Substitutions in a nanobody against 6-carboxy-5,6,7,8-tetrahydropterin synthase

The target was 6-carboxy-5,6,7,8-tetrahydropterin synthase from the Terrabacteria group: MYQLVVQVSFCGAHFLRDYEGPCANLHGHNYRVEARVSGSQLDGSGMLVDFKRVKQLLEDIVCPFDHRVTNEVPPFDEMNPTAENMARFVYGRLTEAVRPLGLKVDSVGIWETEKYGAFYSPGE

The starting nanobody, numbered sequentially along its chain, was: EVQLVESGGGLVQAGGSLRLSCAASGSISIIYKSRWYRQAPGKQRELVASISDSGRTKYVDSVKGRFTISRDNAENTLYLQMNSLKPEDTAVYYCWDLIQDLLVERYWGQGTQVTVSS

Here is the predicted structure of the unmutated complex.
């Protein structure tokens, strides 16, 4: 079993609805997004998949959030754009995107700061 | 695939009560948010009440104090208790769920008729 790690970044702003604290006010983050993708079968060049292909898929998923108020981008018009919810959202979209490649998404992480991040992986 | 089925509608006299149910069937992971909408003849569909996964509720002003939204997570069933019904509450009532599984998807029920006679 082989695993690749790919990271991308974007800038966005958000606020938390129905919350009592500073995060209820509009604020921004420089987000770092990390995806771990796995599979067993290498191609004729000895690669599980080209990193640039996975990076592009991940960039396409997060592009709608870049330089935006995340609360205006579905599904975050209906759910709070917490790091946890964003990690799970990206996980779902990337899983669908890599399925035709025969790959599995193991986890997605969303970092709001250099020190604080949330990871999502399916339970098991 | 998730299906939502409303029940409990019917004909009731003004001042009466009804309890609507919306049962969700299929493979369900997490229901993040649920809502009741209604649509009177010739009018646009309007929000009535919502409930979040944490249990926080919101109501349109015209039903505050008369309607109560609730959810039984063990049964995946959404309820709307409607008290002190008025003829202007006459509409088709629809349930709506925001379900978080692999993807976040929105599901609509087919509606149940509520008719309040004067």
């Amino acid at each position: 079993m082989y695993q690749l790690v790919v990271q991308v970044s974007f800038c966005g702003a958000h606020f938390l609805r129905d919350y009592e604290g500073p995060c209820a006010n509009l604020h921004g983050h420089n987000y770092r997004v990390e995806a771990r993708v796995s599979g067993s079968q290498l191609d004729g060049s000895g690669m599980l998949v080209d990193f640039k292909r996975v990076k592009q898929l991940l960039e396409d998923i997060v592009c709608p959030f870049d330089h935006r108020v995340t609360n205006e981008v579905p599904p975050f018009d209906e759910m709070n754009p917490t790091a946890e919810n964003m990690a799970r959202f990206v996980y779902g979209r990337l899983t669908e995107a890599v399925r035709p490649l025969g790959l599995k998404v193991d986890s997605v992480g969303i970092w709001e700061t250099e020190k604080y991040g949330a990871f999502y992986s399916p339970g098991e | 695939e998730v299906q939502l089925v409303e029940s409990g509608g019917g004909l009731v006299q003004a001042g009466g009560s009804l309890r609507l149910s919306c049962a969700a069937s299929g493979s369900i992971s997490i229901i993040y948010k649920s809502r009741w909408y209604r649509q009177a003849p010739g009018k646009q569909r309007e929000l009535v009440a919502s409930i979040s996964d944490s249990g926080r509720t919101k109501y349109v002003d015209s039903v505050k104090g008369r309607f109560t939204i609730s959810r039984d997570n063990a049964e995946n069933t959404l309820y709307l208790q409607m008290n002190s019904l008025k003829p202007e509450d006459t509409a088709v009532y629809y349930c709506w769920d925001l379900i978080q599984d692999l993807l976040v998807e929105r599901y609509w029920g087919q509606g149940t008729q509520v008719t309040v006679s004067s």

All structures and binding outcomes here were predicted by computation, not measured.

The mutant carrying Ser29Gln, Arg56Tyr, Leu98Asn and Gln100Glu showed a large loss of predicted affinity relative to the starting design. Binder Arg56 in CDR2 had hydrogen bonded to the backbone of target Asp18, Leu98 in CDR3 had packed against target Glu78, and Gln100 and, marginally, Ser29 had met target Arg88. No reliable complex was obtained, and the loss could not be assigned to one substitution.

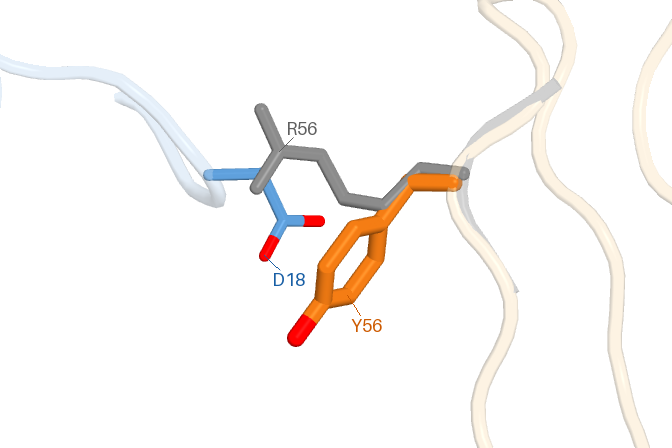
Arg56Tyr overlaid on the earlier pose near target Asp18, with the old side chain gray, the new one orange and target residues blue. Dashes in these pictures mark polar contacts in a single prediction; only those that persist from model to model count as bonds in the text.

Modeling suggested that, upon Tyr32Lys, Lys58Arg, Asp101Asn and Leu102Ile, the binder lost much of its affinity. Binder Tyr32 had rested on target Met79 and bonded to the Asn80 backbone, Lys58 had paired with target Asp18, and Asp101 had grazed target Arg88. Leu102 had lain across the target's helical Tyr91, Gly92, Thr95 and Glu96. The mutant's placement was uncertain, leaving the cause open.

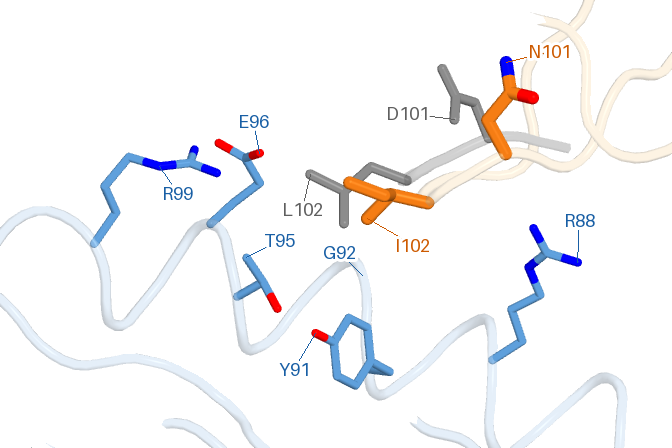
Leu102Ile and Asp101Asn with target Arg88, Tyr91, Gly92, Thr95, Glu96 and Arg99.

Leu98Glu with Leu102Ile was predicted to impair binding severely, and gave no dependable pose. The first substitution put an acid where the binder had packed against target Glu78, inviting repulsion. The second moved a side-chain branch nearer the backbone, which may have fitted the target helix poorly.

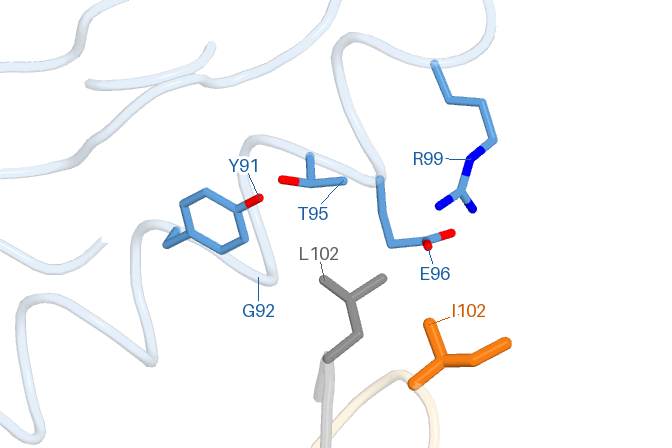
Leu102Ile overlaid on the earlier pose beside target Tyr91, Gly92, Thr95, Glu96 and Arg99.

The Ser29Gln and Asp101Tyr mutant was expected to associate far less readily than the running best. Both binder positions had only brushed target Arg88, yet the modeled complex became unreliable. Such slight contacts did not explain the loss.

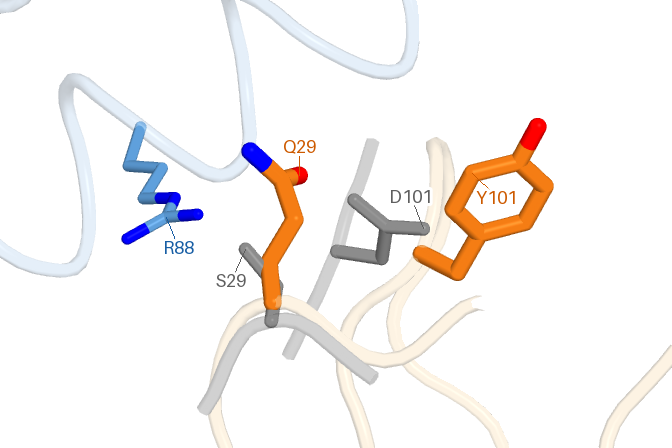
Ser29Gln and Asp101Tyr overlaid on the earlier pose near target Arg88.

For Val104Pro alone, predicted affinity fell steeply. Binder Val104 in CDR3 had made nonpolar contact with Pro75 and Met79 in a target loop. Proline is also nonpolar but restricts the backbone, which this version of CDR3 may not have accommodated; no trustworthy pose was available to check.

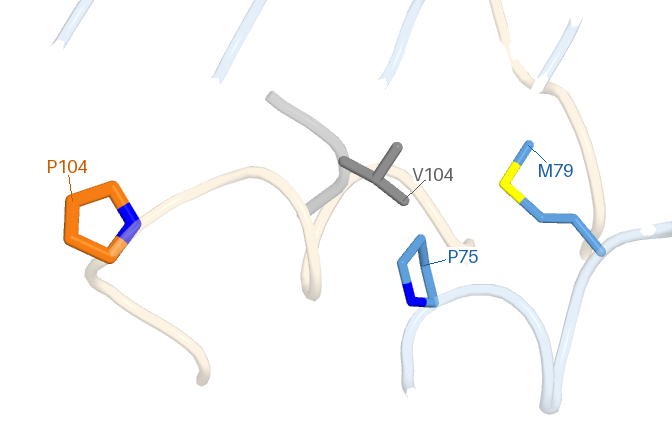
Val104Pro overlaid on the earlier pose beside target Pro75 and Met79.

Upon Leu103Ser, modeling indicated a large drop in affinity and no settled binding mode. Binder Leu103 had covered Gly92, Arg93 and Glu96 on the target helix. Glycine leaves room for a bulky neighbor to approach, and a small, polar serine probably covered too little of this surface.

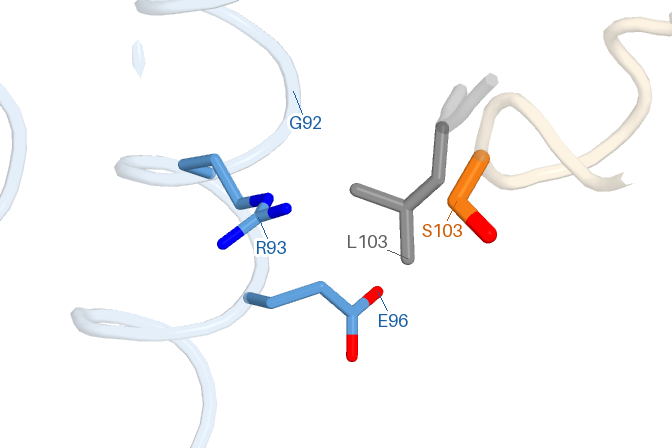
Leu103Ser overlaid on the earlier pose beside target Gly92, Arg93 and Glu96.

Tyr32Trp with Leu103Tyr left predicted binding about where it was. In a shifted pose, binder Trp32 in CDR1 reached target Pro75, Met79, Asn85, Arg88 and Phe89, though without the Asn80 hydrogen bond, while Tyr103 only skimmed target Arg93. Binder Ile30 and Asp53 engaged target Arg88, the latter through a salt bridge, as Gln100 left it and Arg56 left target Asp18. Gains and losses apparently canceled, and the starting design remained the running best.

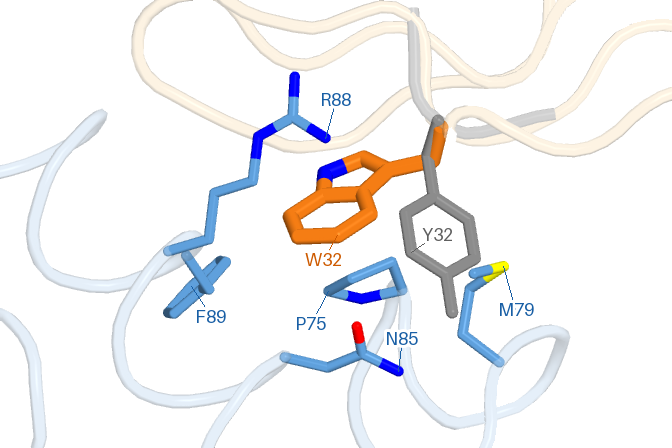
Tyr32Trp with target Pro75, Met79, Asn85, Arg88 and Phe89, the old binder overlaid on the new pose.

The mutant with Tyr32Asn and Leu103Glu associated much less readily in the prediction, and could not be placed with confidence. Asparagine removed the ring that had rested on target Met79, and glutamate introduced a negative charge near target Glu96. Either loss of hydrophobic cover could have contributed.

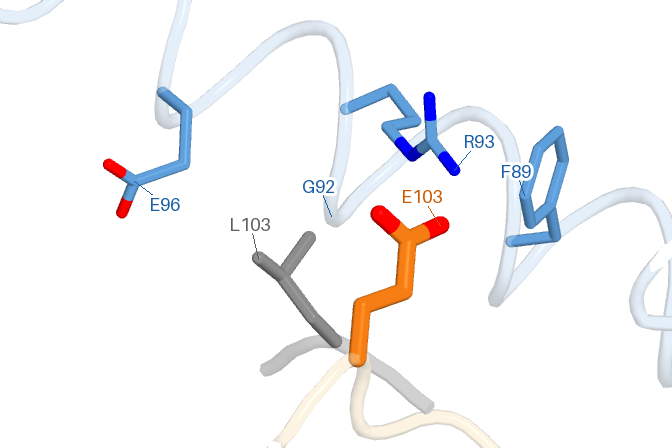
Leu103Glu overlaid on the earlier pose beside target Phe89, Gly92, Arg93 and Glu96.

Ser29Asn combined with Arg35Gly brought a loss of predicted affinity, clear but smaller than the preceding ones. Binder Ser29 had scarcely met target Arg88, whereas Arg35 in CDR1 had formed a salt bridge with target Glu78. Removal of that charge was the likelier cause, although the pose was uncertain and the substitutions were not separated.

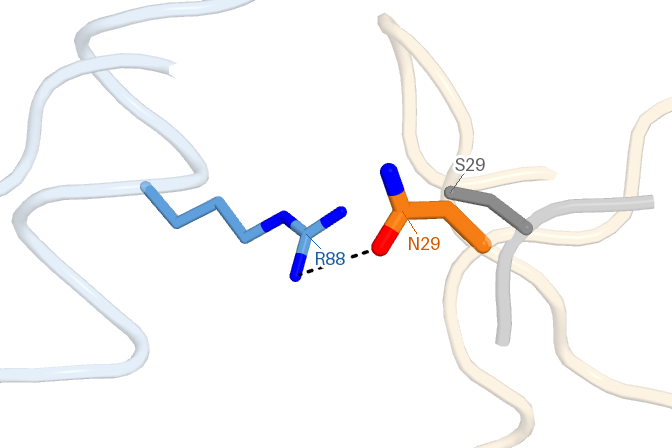
Ser29Asn near target Arg88.

Modeling suggested that Leu98Asn and Val104Ile together cost the binder much of its affinity. Asparagine replaced nonpolar packing against target Glu78 with a polar amide, and isoleucine added bulk against target Pro75 and Met79. With no credible pose, their effects could not be distinguished.

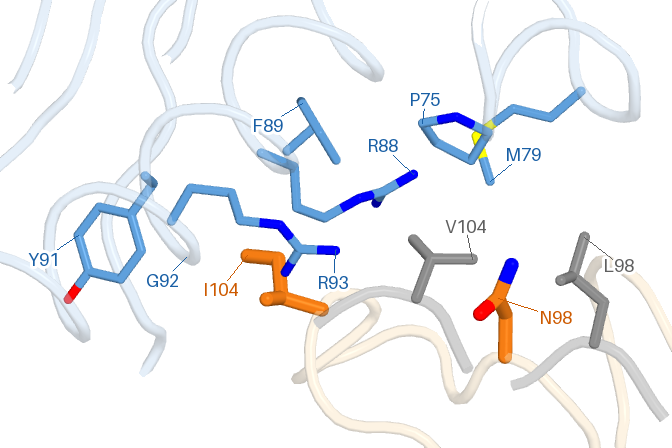
Val104Ile and Leu98Asn with target Pro75, Met79, Arg88, Phe89, Tyr91, Gly92 and Arg93.

Asp101Tyr with Leu103Ile was predicted to weaken binding greatly, leaving the binder's placement in doubt. Isoleucine kept the hydrophobicity of binder Leu103 but changed the shape presented to target Gly92, Arg93 and Glu96. Because Asp101Tyr, near target Arg88, had already appeared in a poorly ranked mutant, isoleucine could not be singled out.

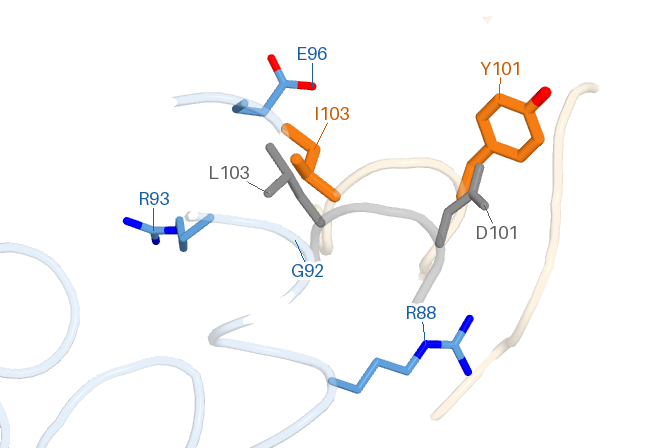
Leu103Ile and Asp101Tyr overlaid on the earlier pose near target Arg88, Gly92, Arg93 and Glu96.

The Arg35Glu mutant was expected to engage the target far less readily than the running best, and yielded no reliable complex. It reversed the binder charge that had paired with target Glu78. Repulsion in place of a salt bridge would plausibly account for a larger loss than that seen with the glycine-containing mutant.

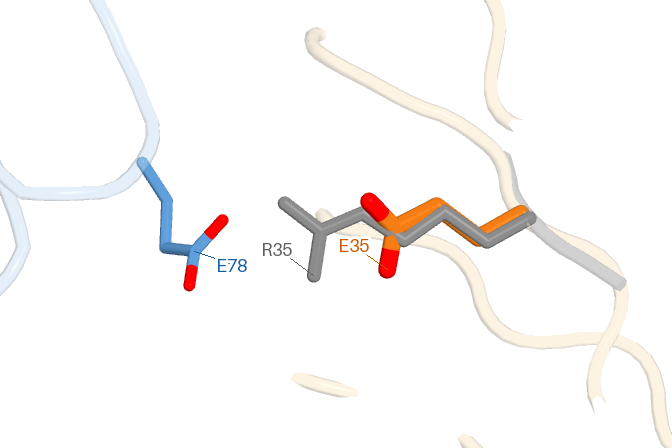
Arg35Glu beside target Glu78.

Gln100Trp gave a gain in predicted affinity. Binder Gln100 had packed only against target Arg88, whereas tryptophan spread across Met79, Asn85, Arg88 and Phe89, and its backbone hydrogen bonded to Arg88. The broad ring probably suited this partly hydrophobic patch between target loop and helix, outweighing the lost hydrogen bond from binder Arg56 to target Asp18. This mutant became the running best.

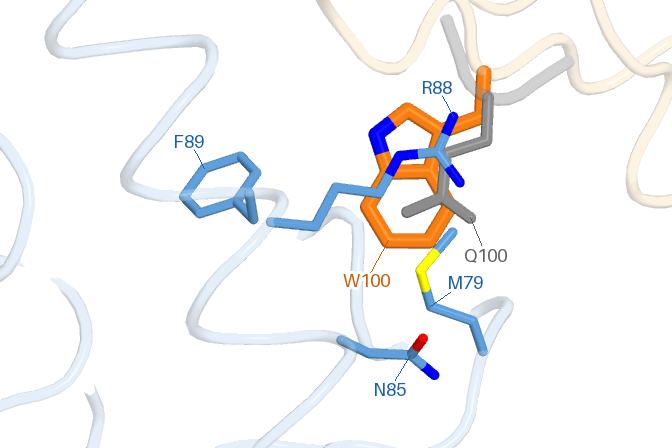
Gln100Trp with target Met79, Asn85, Arg88 and Phe89.

Upon addition of Val104Pro to the Trp100 design, modeled affinity dropped sharply. The valine had still packed against target Pro75 and Met79, and its replacement again left no convincing pose. Binder Trp100 was thus not enough to accommodate the proline.

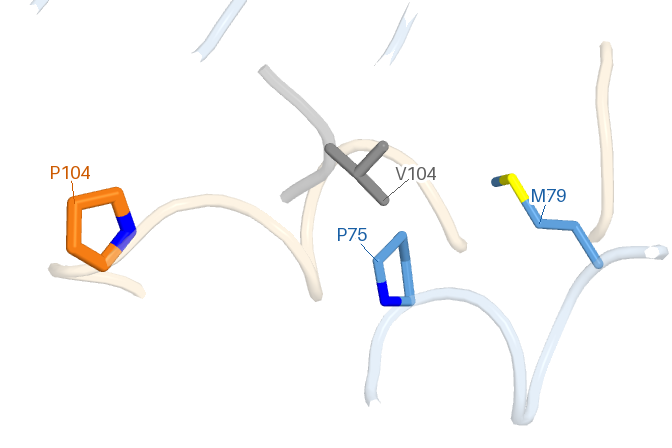
Val104Pro overlaid on the pose of the Trp100 design beside target Pro75 and Met79.

Ile30Tyr, Asp101Thr, Val104Pro and Glu105Tyr, added together to the Trp100 design, improved predicted binding. Binder Pro104 kept the contacts with target Pro75 and Met79 and added Phe89. Binder Tyr30 and Thr101 only grazed target Arg88, and Tyr105 only grazed Glu96. Elsewhere, binder Leu98 reached Met79, and Tyr32 and Arg56 bonded to the Asn80 and Asp18 backbones, respectively. Binder Trp100 lost Asn85 and its hydrogen bond to Arg88, and Leu103 lost Glu96. The accompanying substitutions may have let CDR3 accept proline, but none could be credited individually. All four were carried into the new running best.

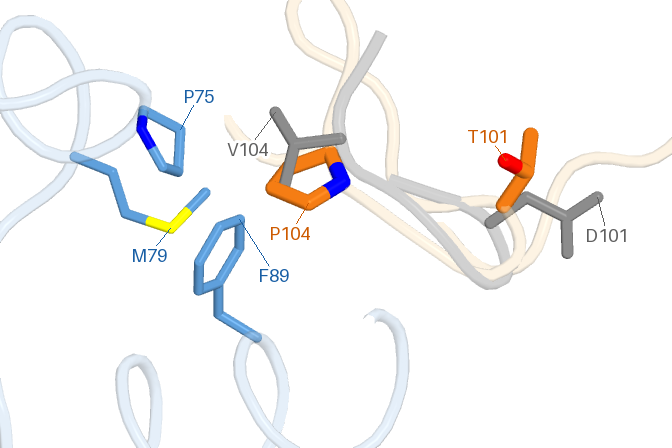
Val104Pro and Asp101Thr with target Pro75, Met79 and Phe89.

With Arg35Lys and Arg56Leu, the mutant was predicted to associate more readily than the running best, and both were retained. Binder Lys35 preserved the salt bridge to target Glu78, suggesting that positive charge mattered more than arginine itself. Binder Leu56 still packed against target Asp18 but gave up arginine's hydrogen bond and salt bridge. These contacts did not explain the gain.

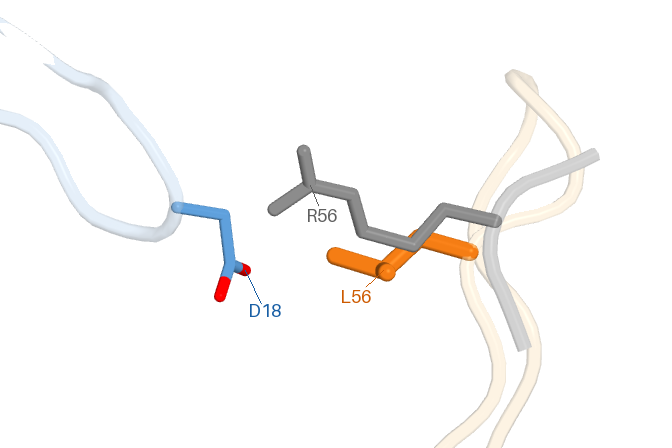
Arg56Leu beside target Asp18.

That mutant was the best overall, with a confidently modeled interface and far better predicted binding than the start. It carried Ile30Tyr, Arg35Lys, Arg56Leu, Gln100Trp, Asp101Thr, Val104Pro and Glu105Tyr: EVQLVESGGGLVQAGGSLRLSCAASGSISYIYKSKWYRQAPGKQRELVASISDSGLTKYVDSVKGRFTISRDNAENTLYLQMNSLKPEDTAVYYCWDLIWTLLPYRYWGQGTQVTVSS

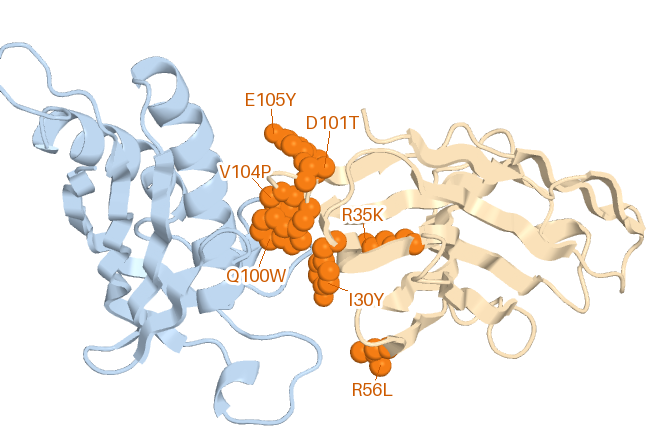
The final complex, with the target pale blue, the binder pale orange and side chains that differ from the start as orange spheres.

The predictions favored positive charges facing the target's acidic loop residues: binder Lys33 and Lys35 against Glu78, Arg106 against Asp77, and Lys58 against Asp18. They also favored broad hydrophobic cover around target Met79 and Phe89, where tryptophan at binder position 100 gave the only gain isolated to one substitution. Binder Tyr32 rested on Met79, Trp96 and Leu98 packed against Glu78, and Leu102 and Leu103 covered the target helix around Gly92. Binder Ser29 hydrogen bonded to target Arg88, and position 56 needed no charge in the final design.

The predictions disfavored an acid at binder position 35 and serine at 103. Mutants with polar replacements at 32 or 98, isoleucine at 102 or tyrosine at 101 also fared poorly, although none of those was tested alone. Proline at 104 was favored only together with the substitutions at 30, 101 and 105.